# Mutational analysis of a minibinder against an HPr protein

The target is the PTS HPr component phosphorylation site protein from Lachnospiraceae bacterium KH1T2.

Target sequence: MPQSVKVSLGNEKQIKDFLNINMKSDCEIDVVNGQSYVDGKSVIGLMTLNLYEPLEVYVIGNQNEVEEVKERYQNSNLLYTE

Starting binder sequence: PSDPLKELQEKVKKYMKEEKELRKEGKNDELAEFLKEFVEEIKDSDIFKNLPEERKKIVKQVFKIAEELIEELEKED

This is the structural model for those sequences.
């Protein structure tokens, strides 16, 4: 089942950690950009995002891989909560 | 709407297909070279020069991250 989280990518460390986590995972990472998506593993795609605002991210894969990605986001202080 | 931002989005979208293929195939040296060429092309482009200042800041941060990724890709060989 696809699950979404909101992430904060407002500084260089957060951006680097996000990309590294995504690239090491087999999950598909879809970052919401208005009415479309940007591949969260694409460093060049990140150029098109407003990285200073919370972004909605869909992590798609098997349950264990999705949970590991989200845990890594949390451990790197990427998760945004309202 | 910003025309330079739309041009950036379209250009990035065209290049993302090849980036993804190189990434999936594990071709680290080729991906590093691809990223180097892309970053230099954007840095020298009117697209980048005409971006709103807030967008330039984002793109510059991504340049730094891309350059670090390039170094990592060349070492993982």
């Amino acid at each position: 089942m696809p699950q979404s989280v909101k992430v904060s990518l407002g500084n260089e460390k957060q951006i680097k950690d996000f990309l590294n986590i995504n690239m090491k995972s087999d999950c598909e990472i879809d970052v919401v950009n208005g009415q479309s998506y940007v591949d969260g593993k694409s460093v060049i795609g990140l150029m098109t995002l407003n990285l200073y605002e919370p972004l909605e991210v869909y992590v798609i894969g098997n349950q264990n891989e999705v949970e590991e990605v989200k845990e890594r986001y949390q451990n790197s202080n990427l998760l945004y909560t309202e | 709407p910003s025309d330079p931002l739309k041009e950036l989005q379209e250009k990035v979208k065209k290049y993302m297909k090849e980036e993804k293929e190189l990434r999936k195939e594990g071709k680290n040296d080729e991906l590093a070279e691809f990223l180097k060429e892309f970053v230099e092309e954007i840095k020298d482009s009117d697209i980048f020069k005409n971006l709103p200042e807030e967008r330039k800041k984002i793109v510059k941060q991504v340049f730094k991250i891309a350059e670090e990724l390039i170094e990592e890709l060349e070492k993982e060989d």

All structures and binding effects described here, however plausible, are computed predictions rather than measurements.

## 1. F34Y + I58S + F63N

The F34Y + I58S + F63N mutant is predicted to bind worse than the starting design and is dropped. Binder I58 lies against target N50, L51 and Y52, whereas serine reaches only L51. Binder N63 only grazes target M47, and Y34 loses target I44. Reduced nonpolar coverage may explain the result, although no single mutation can be blamed.

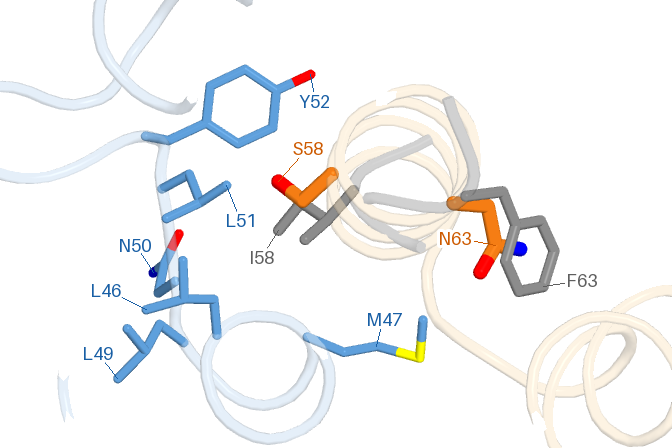
I58S + F63N near target M47, N50, L51 and Y52, with old side chains gray, new ones orange and target residues blue. In every panel, a dashed line is a polar contact in that particular model; the text counts only contacts that most of the models share.

## 2. V12M + R23Q + Q61M

V12M + R23Q + Q61M is predicted to diminish binding, so the starting design stays. Binder Q23 keeps arginine's hydrogen bond to the target K41 backbone but loses the salt bridge with target D39. Binder M12 meets the same partners as valine, target I44 and T48, while M61 extends from target I15 to N11 and E12. Extra bulk at position 12 or the lost charge pair may outweigh this wider reach.

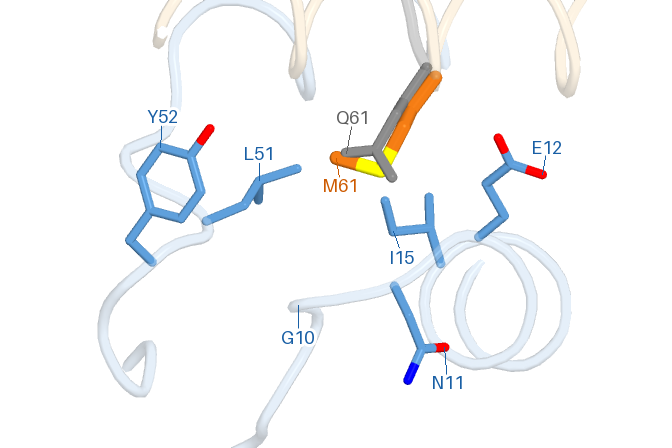
Q61M beside target N11, E12 and I15.

## 3. Q9F + V12I + I65M

With Q9F + V12I + I65M, the design is predicted to bind far more weakly, and the mutations are discarded. Binder F9 stays on target T48, and M65 loses isoleucine's contact with target E12. Binder I12 newly reaches target M47 as L8 leaves it, suggesting that larger side chains disturb the fit of the binder's first helix.

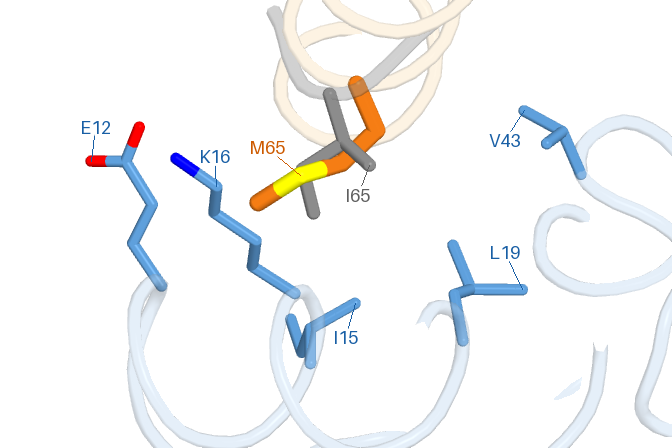
I65M with target E12, I15 and K16.

## 4. F34H + F38Q + F63M

F34H + F38Q + F63M is predicted to leave binding about the same and is not adopted. Binder H34 loses target I44, Q38 keeps I44 but gives up target M47, and M63 maintains phenylalanine's contact with M47. Binder Y15 gains target I44, possibly compensating. The three phenylalanine rings appear replaceable in this combination.

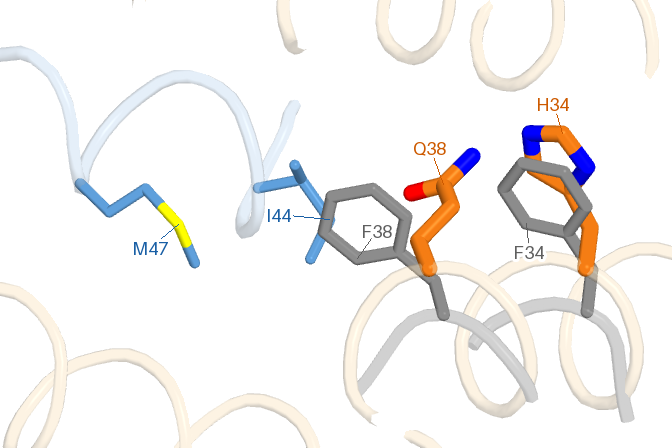
F34H + F38Q near target I44 and M47.

## 5. R23F + I65V

R23F + I65V is predicted to boost binding, making this mutant the best design so far. Binder position 23 trades its polar bonds to target D39 and K41 for contact with target M23, whose nonpolar side chain suits an aromatic ring. The smaller V65 retains target E12, I15 and K16.

Elsewhere, binder E19 and Q61 gain hydrogen bonds to the target backbone at I44 and G10, respectively, and binder E72 forms a salt bridge with target K16. Either mutation could be responsible, but the salt bridge to target D39 appears dispensable.

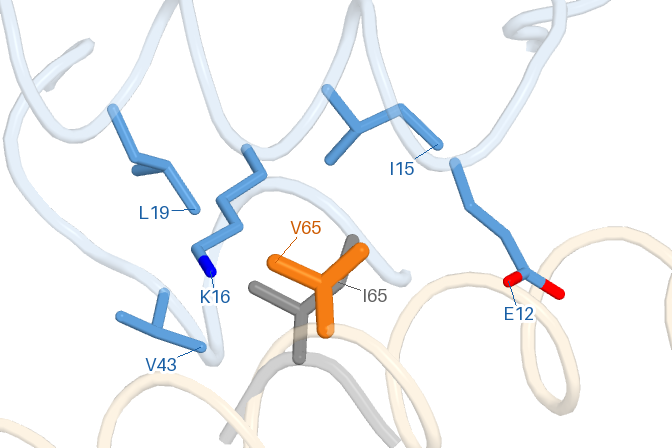
I65V alongside target E12, I15 and K16.

## 6. M16L + F38M + F63Y

Added to mutant 5, M16L + F38M + F63Y is predicted to diminish binding sharply and is not kept. Binder L16 retains target I44 but loses G45. Binder M38 and L8 both lose target M47, although Y63 still touches it. Placing a tyrosine hydroxyl in these nonpolar surroundings may be costly, but its effect cannot be separated from the others.

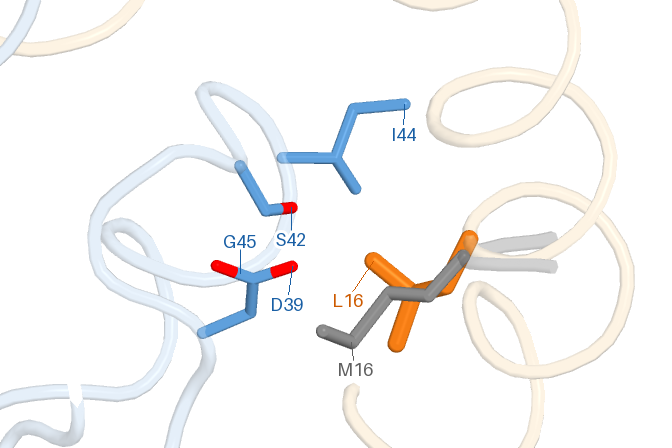
M16L near target I44 and G45.

## 7. L35E + F38M + K64Q

The L35E + F38M + K64Q mutant is predicted to bind more weakly than mutant 5, which remains in place. At binder position 35, a leucine against target V43 becomes a glutamate against I44, bringing charge to a hydrophobic surface. Binder Q64 touches target E12 without lysine's salt bridge, and M38 again loses target M47. Both charge changes are plausible causes.

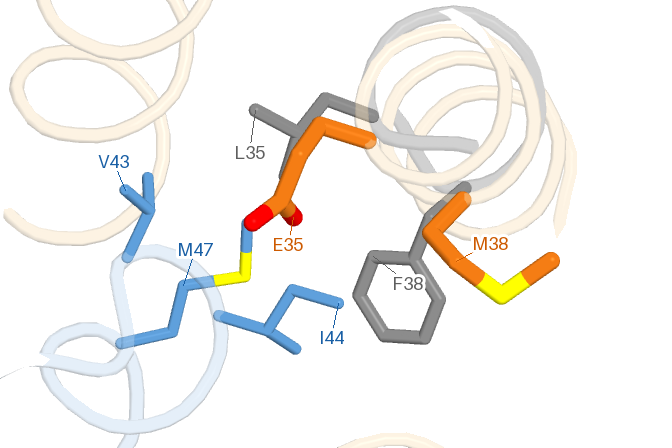
L35E + F38M with target V43, I44 and M47.

## 8. R55Q + Q61M + L69I

With R55Q + Q61M + L69I, the binder is predicted to bind more tightly and becomes the best design so far. Binder R55 hydrogen-bonds to the target backbone at L49, whereas glutamine bonds at both M47 and L49. Binder M61 gives up a hydrogen bond to target G10 but spreads across G10, N11, E12, I15 and Y52. Binder I69 keeps leucine's contact with target L19. Because Q61M also occurs in mutant 2, any benefit from it seems to depend on, or be outweighed by, accompanying changes.

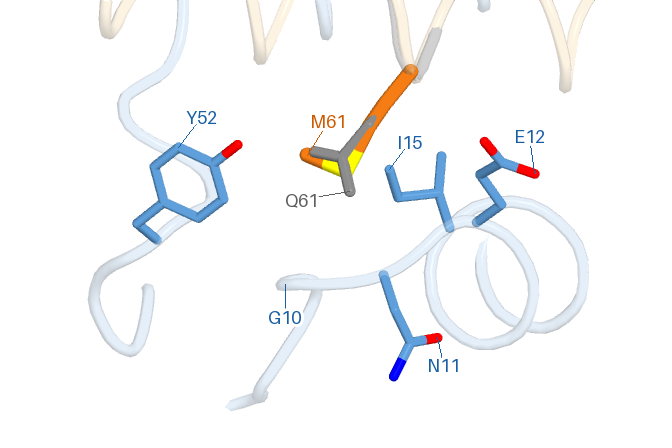
Q61M among target G10, N11, E12, I15 and Y52.

## 9. P4A + E54K + E68V

P4A + E54K + E68V is predicted to boost binding over mutant 8 and is carried forward. Binder E68 forms a salt bridge with target K16 but also sits near the like-charged target E12. Valine removes that repulsion and still touches K16. This relief may explain the gain, even though binder E72 also loses its salt bridge to target K16. Binder K54 stays against target Y52, and position 4 has no lasting target contact before or after.

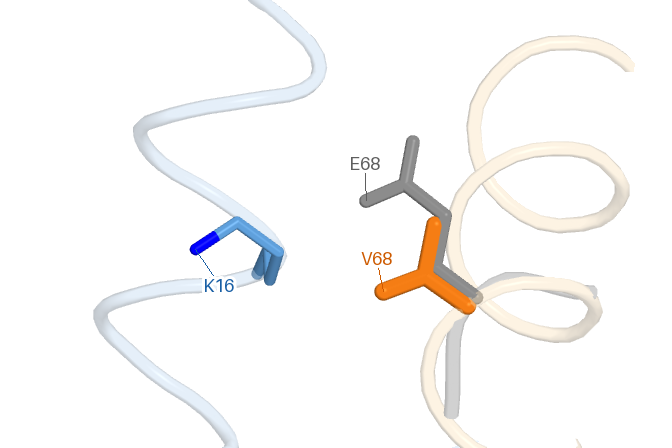
E68V beside target K16.

## 10. Y15Q + M16A + E41D

Predicted binding is essentially unchanged by Y15Q + M16A + E41D, so mutant 9 stays. Binder M16 rests on target I44, while alanine only brushes S42 and I44. Binder position 15 remains marginal, and position 41 makes no sustained contact. A long side chain at position 16 seems unnecessary.

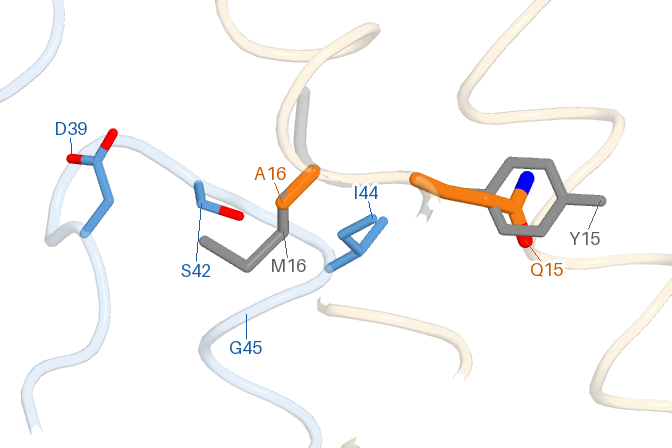
Y15Q + M16A near target S42, I44 and G45.

## 11. V12A + K57E

The V12A + K57E mutant is predicted to bind about as well as the best design so far and is not retained. Binder A12 only skims target I44 and T48, where valine sits closely, but binder Y15 and L35 gain contact with I44 and may compensate. Binder position 57 stays against target Y52 despite its reversed charge.

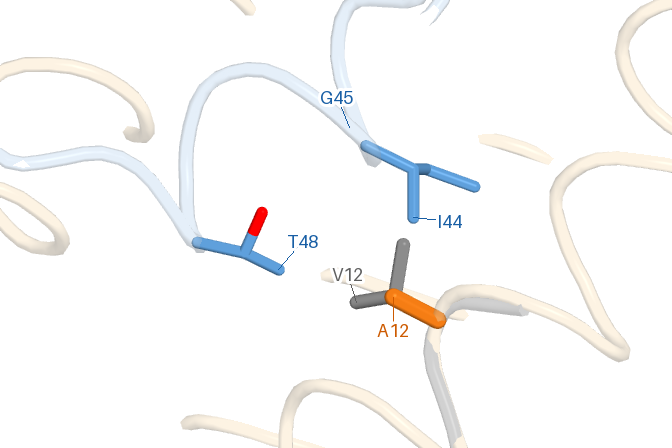
V12A with target I44, G45 and T48.

## 12. Q9K + V12A + F38V

Q9K + V12A + F38V has little predicted effect on binding and is set aside. Binder K9 preserves glutamine's contact with target T48, A12 again draws back from target I44 and T48, and V38 keeps I44 while losing M47. Binder Y15 and L35 again meet target I44, so this region appears to accommodate smaller residues.

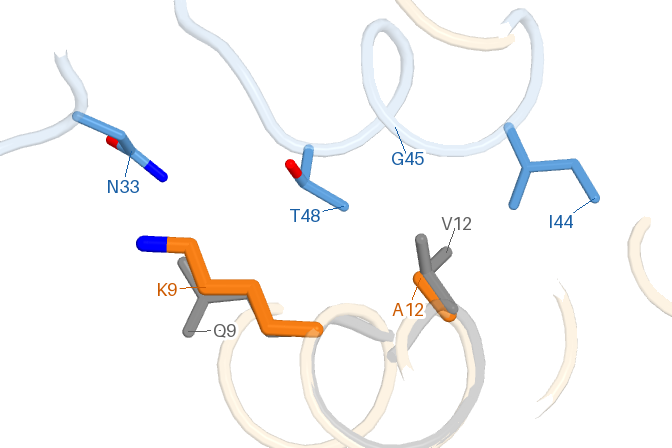
Q9K + V12A near target N33, I44 and T48.

## 13. Q9K + F38V

Q9K + F38V is predicted neither to boost nor to diminish binding appreciably, and mutant 9 remains. Binder K9 contacts target T48, and V38 contacts target I44 without phenylalanine's reach to M47. This mutant differs from the previous one only at binder position 12, suggesting that valine and alanine serve about equally there.

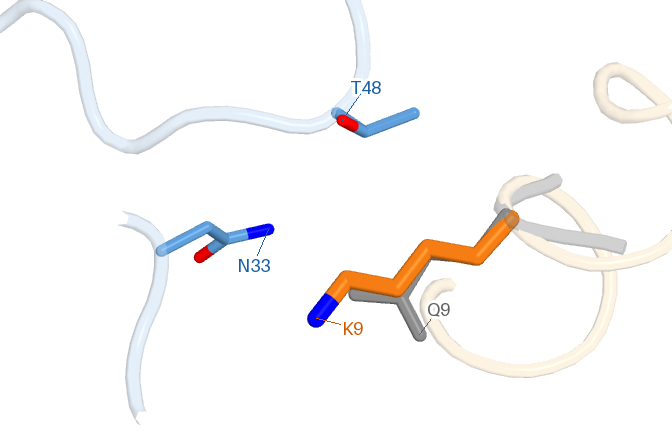
Q9K beside target N33 and T48.

## 14. V12W + K54I + Q55F

A binder carrying V12W + K54I + Q55F is predicted to bind worse and is dropped. The F55 side chain cannot make glutamine's hydrogen bonds to the target M47 and L49 backbone and finds no stable alternative. Binder W12 reaches target M47 as L8 loses it, echoing V12I, while I54 remains on target Y52. Lost hydrogen bonds and crowding may both contribute.

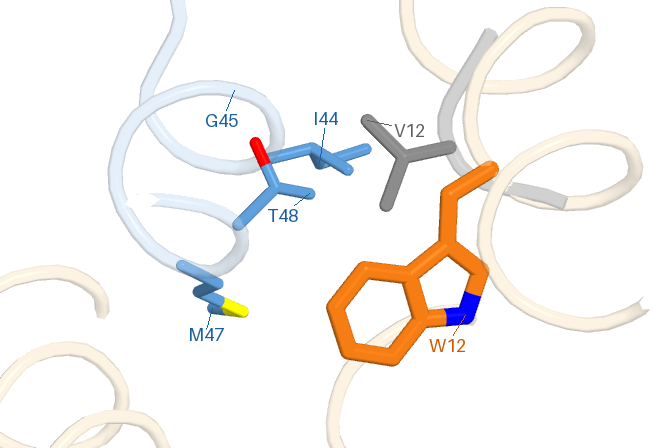
V12W with target I44, M47 and T48.

## 15. E19D + E72P

E19D + E72P is predicted to diminish binding greatly and is discarded. Binder E19 hydrogen-bonds to target S42 and to the backbone of V43 and I44, at the start of a helix, where free amide groups suit a carboxylate. The shorter aspartate holds only S42. Binder P72 loses just a faint contact with target N20, but proline may distort the binder's fourth helix, so the cost cannot be assigned to E19D alone.

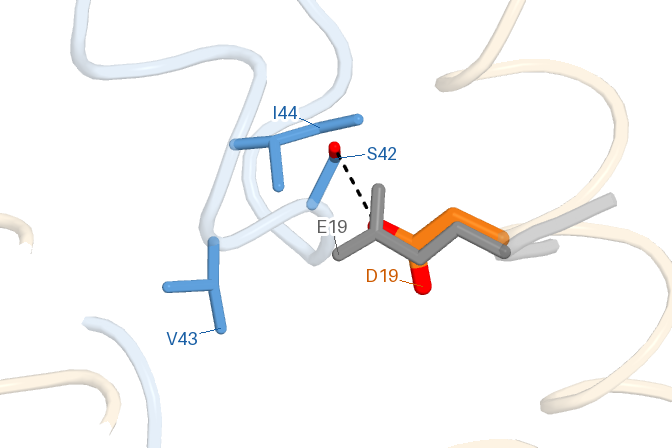
E19D beside target S42, V43 and I44.

## 16. K57M + E72N

With K57M + E72N, predicted binding stays about level, and the best design so far is unchanged. Binder M57 keeps only a trace of lysine's contact with target Y52, and N72 loses glutamate's slight touch on target N20. Both contacts appear peripheral, which suggests that losing N20 does not explain the previous result.

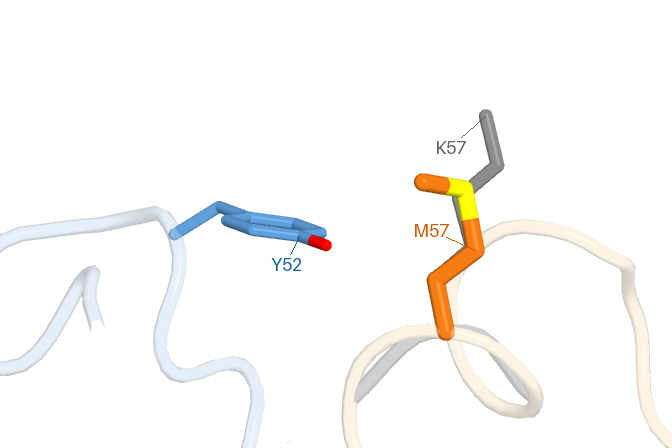
K57M next to target Y52.

## 17. L8Y + V12K + Q55L

The L8Y + V12K + Q55L mutant is predicted to bind much worse and is not kept. Binder L55 loses the hydrogen bonds to the target M47 and L49 backbone, and Y8 hardly reaches leucine's partner, target M47. Binder K12 keeps valine's partners, target I44 and T48, but brings length and charge to a largely nonpolar patch. Each change could contribute.

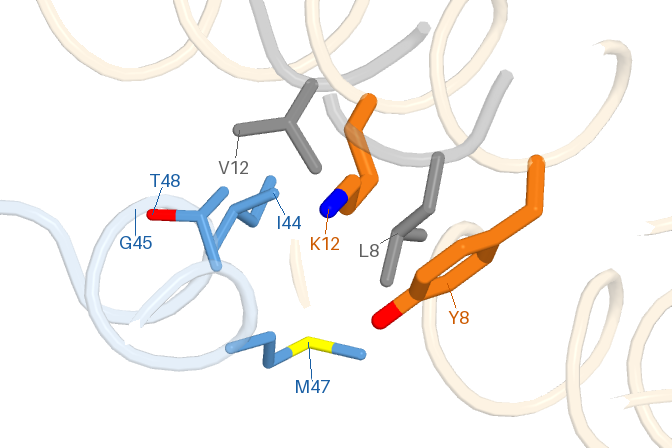
L8Y + V12K near target I44, M47 and T48.

## Final design and target preferences

The overall best design is mutant 9, which carries P4A + R23F + E54K + R55Q + Q61M + I65V + E68V + L69I. It is predicted to bind far better than the starting design, with a confidently modelled interface.

Final binder sequence: PSDALKELQEKVKKYMKEEKELFKEGKNDELAEFLKEFVEEIKDSDIFKNLPEKQKKIVKMVFKVAEVIIEELEKED

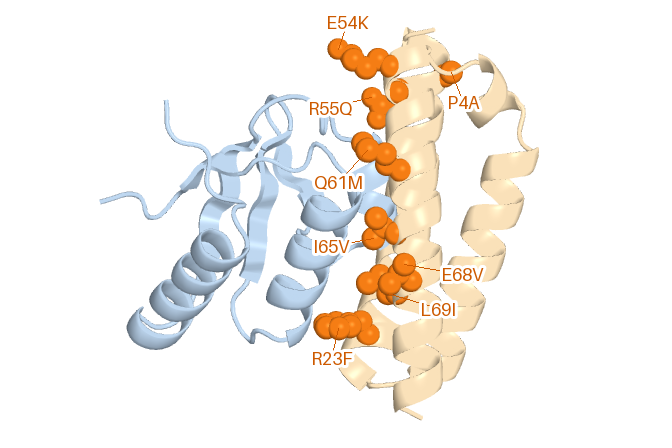
The final complex, with the target pale blue, the binder pale orange and side chains that differ from the start as orange spheres.

The predictions favor nonpolar coverage of target V43, I44, L46, M47 and T48, supplied by binder L8, V12, L35, V59, V62 and F63, with positions 16, 34 and 38 tolerating some smaller residues. Binder I58 extends this surface across target N50, L51 and Y52. Two polar side chains anchor the interface to the target backbone: a glutamate at binder position 19, long enough to reach target V43 and I44, and a hydrogen-bond donor at position 55, preferably glutamine. Around this core, the favored designs place binder F23 against target M23, M61 across target G10, N11, E12 and I15, and compact, uncharged V65 and V68 beside target K16.

Because the mutations come in groups, individual preferences remain inferences. The predictions favor binders that avoid residues larger than valine at position 12, charge at position 35, small polar residues at positions 58 and 63, a shortened acid at position 19, hydrophobic replacements at position 55, an acid close to target E12, and proline within the fourth helix.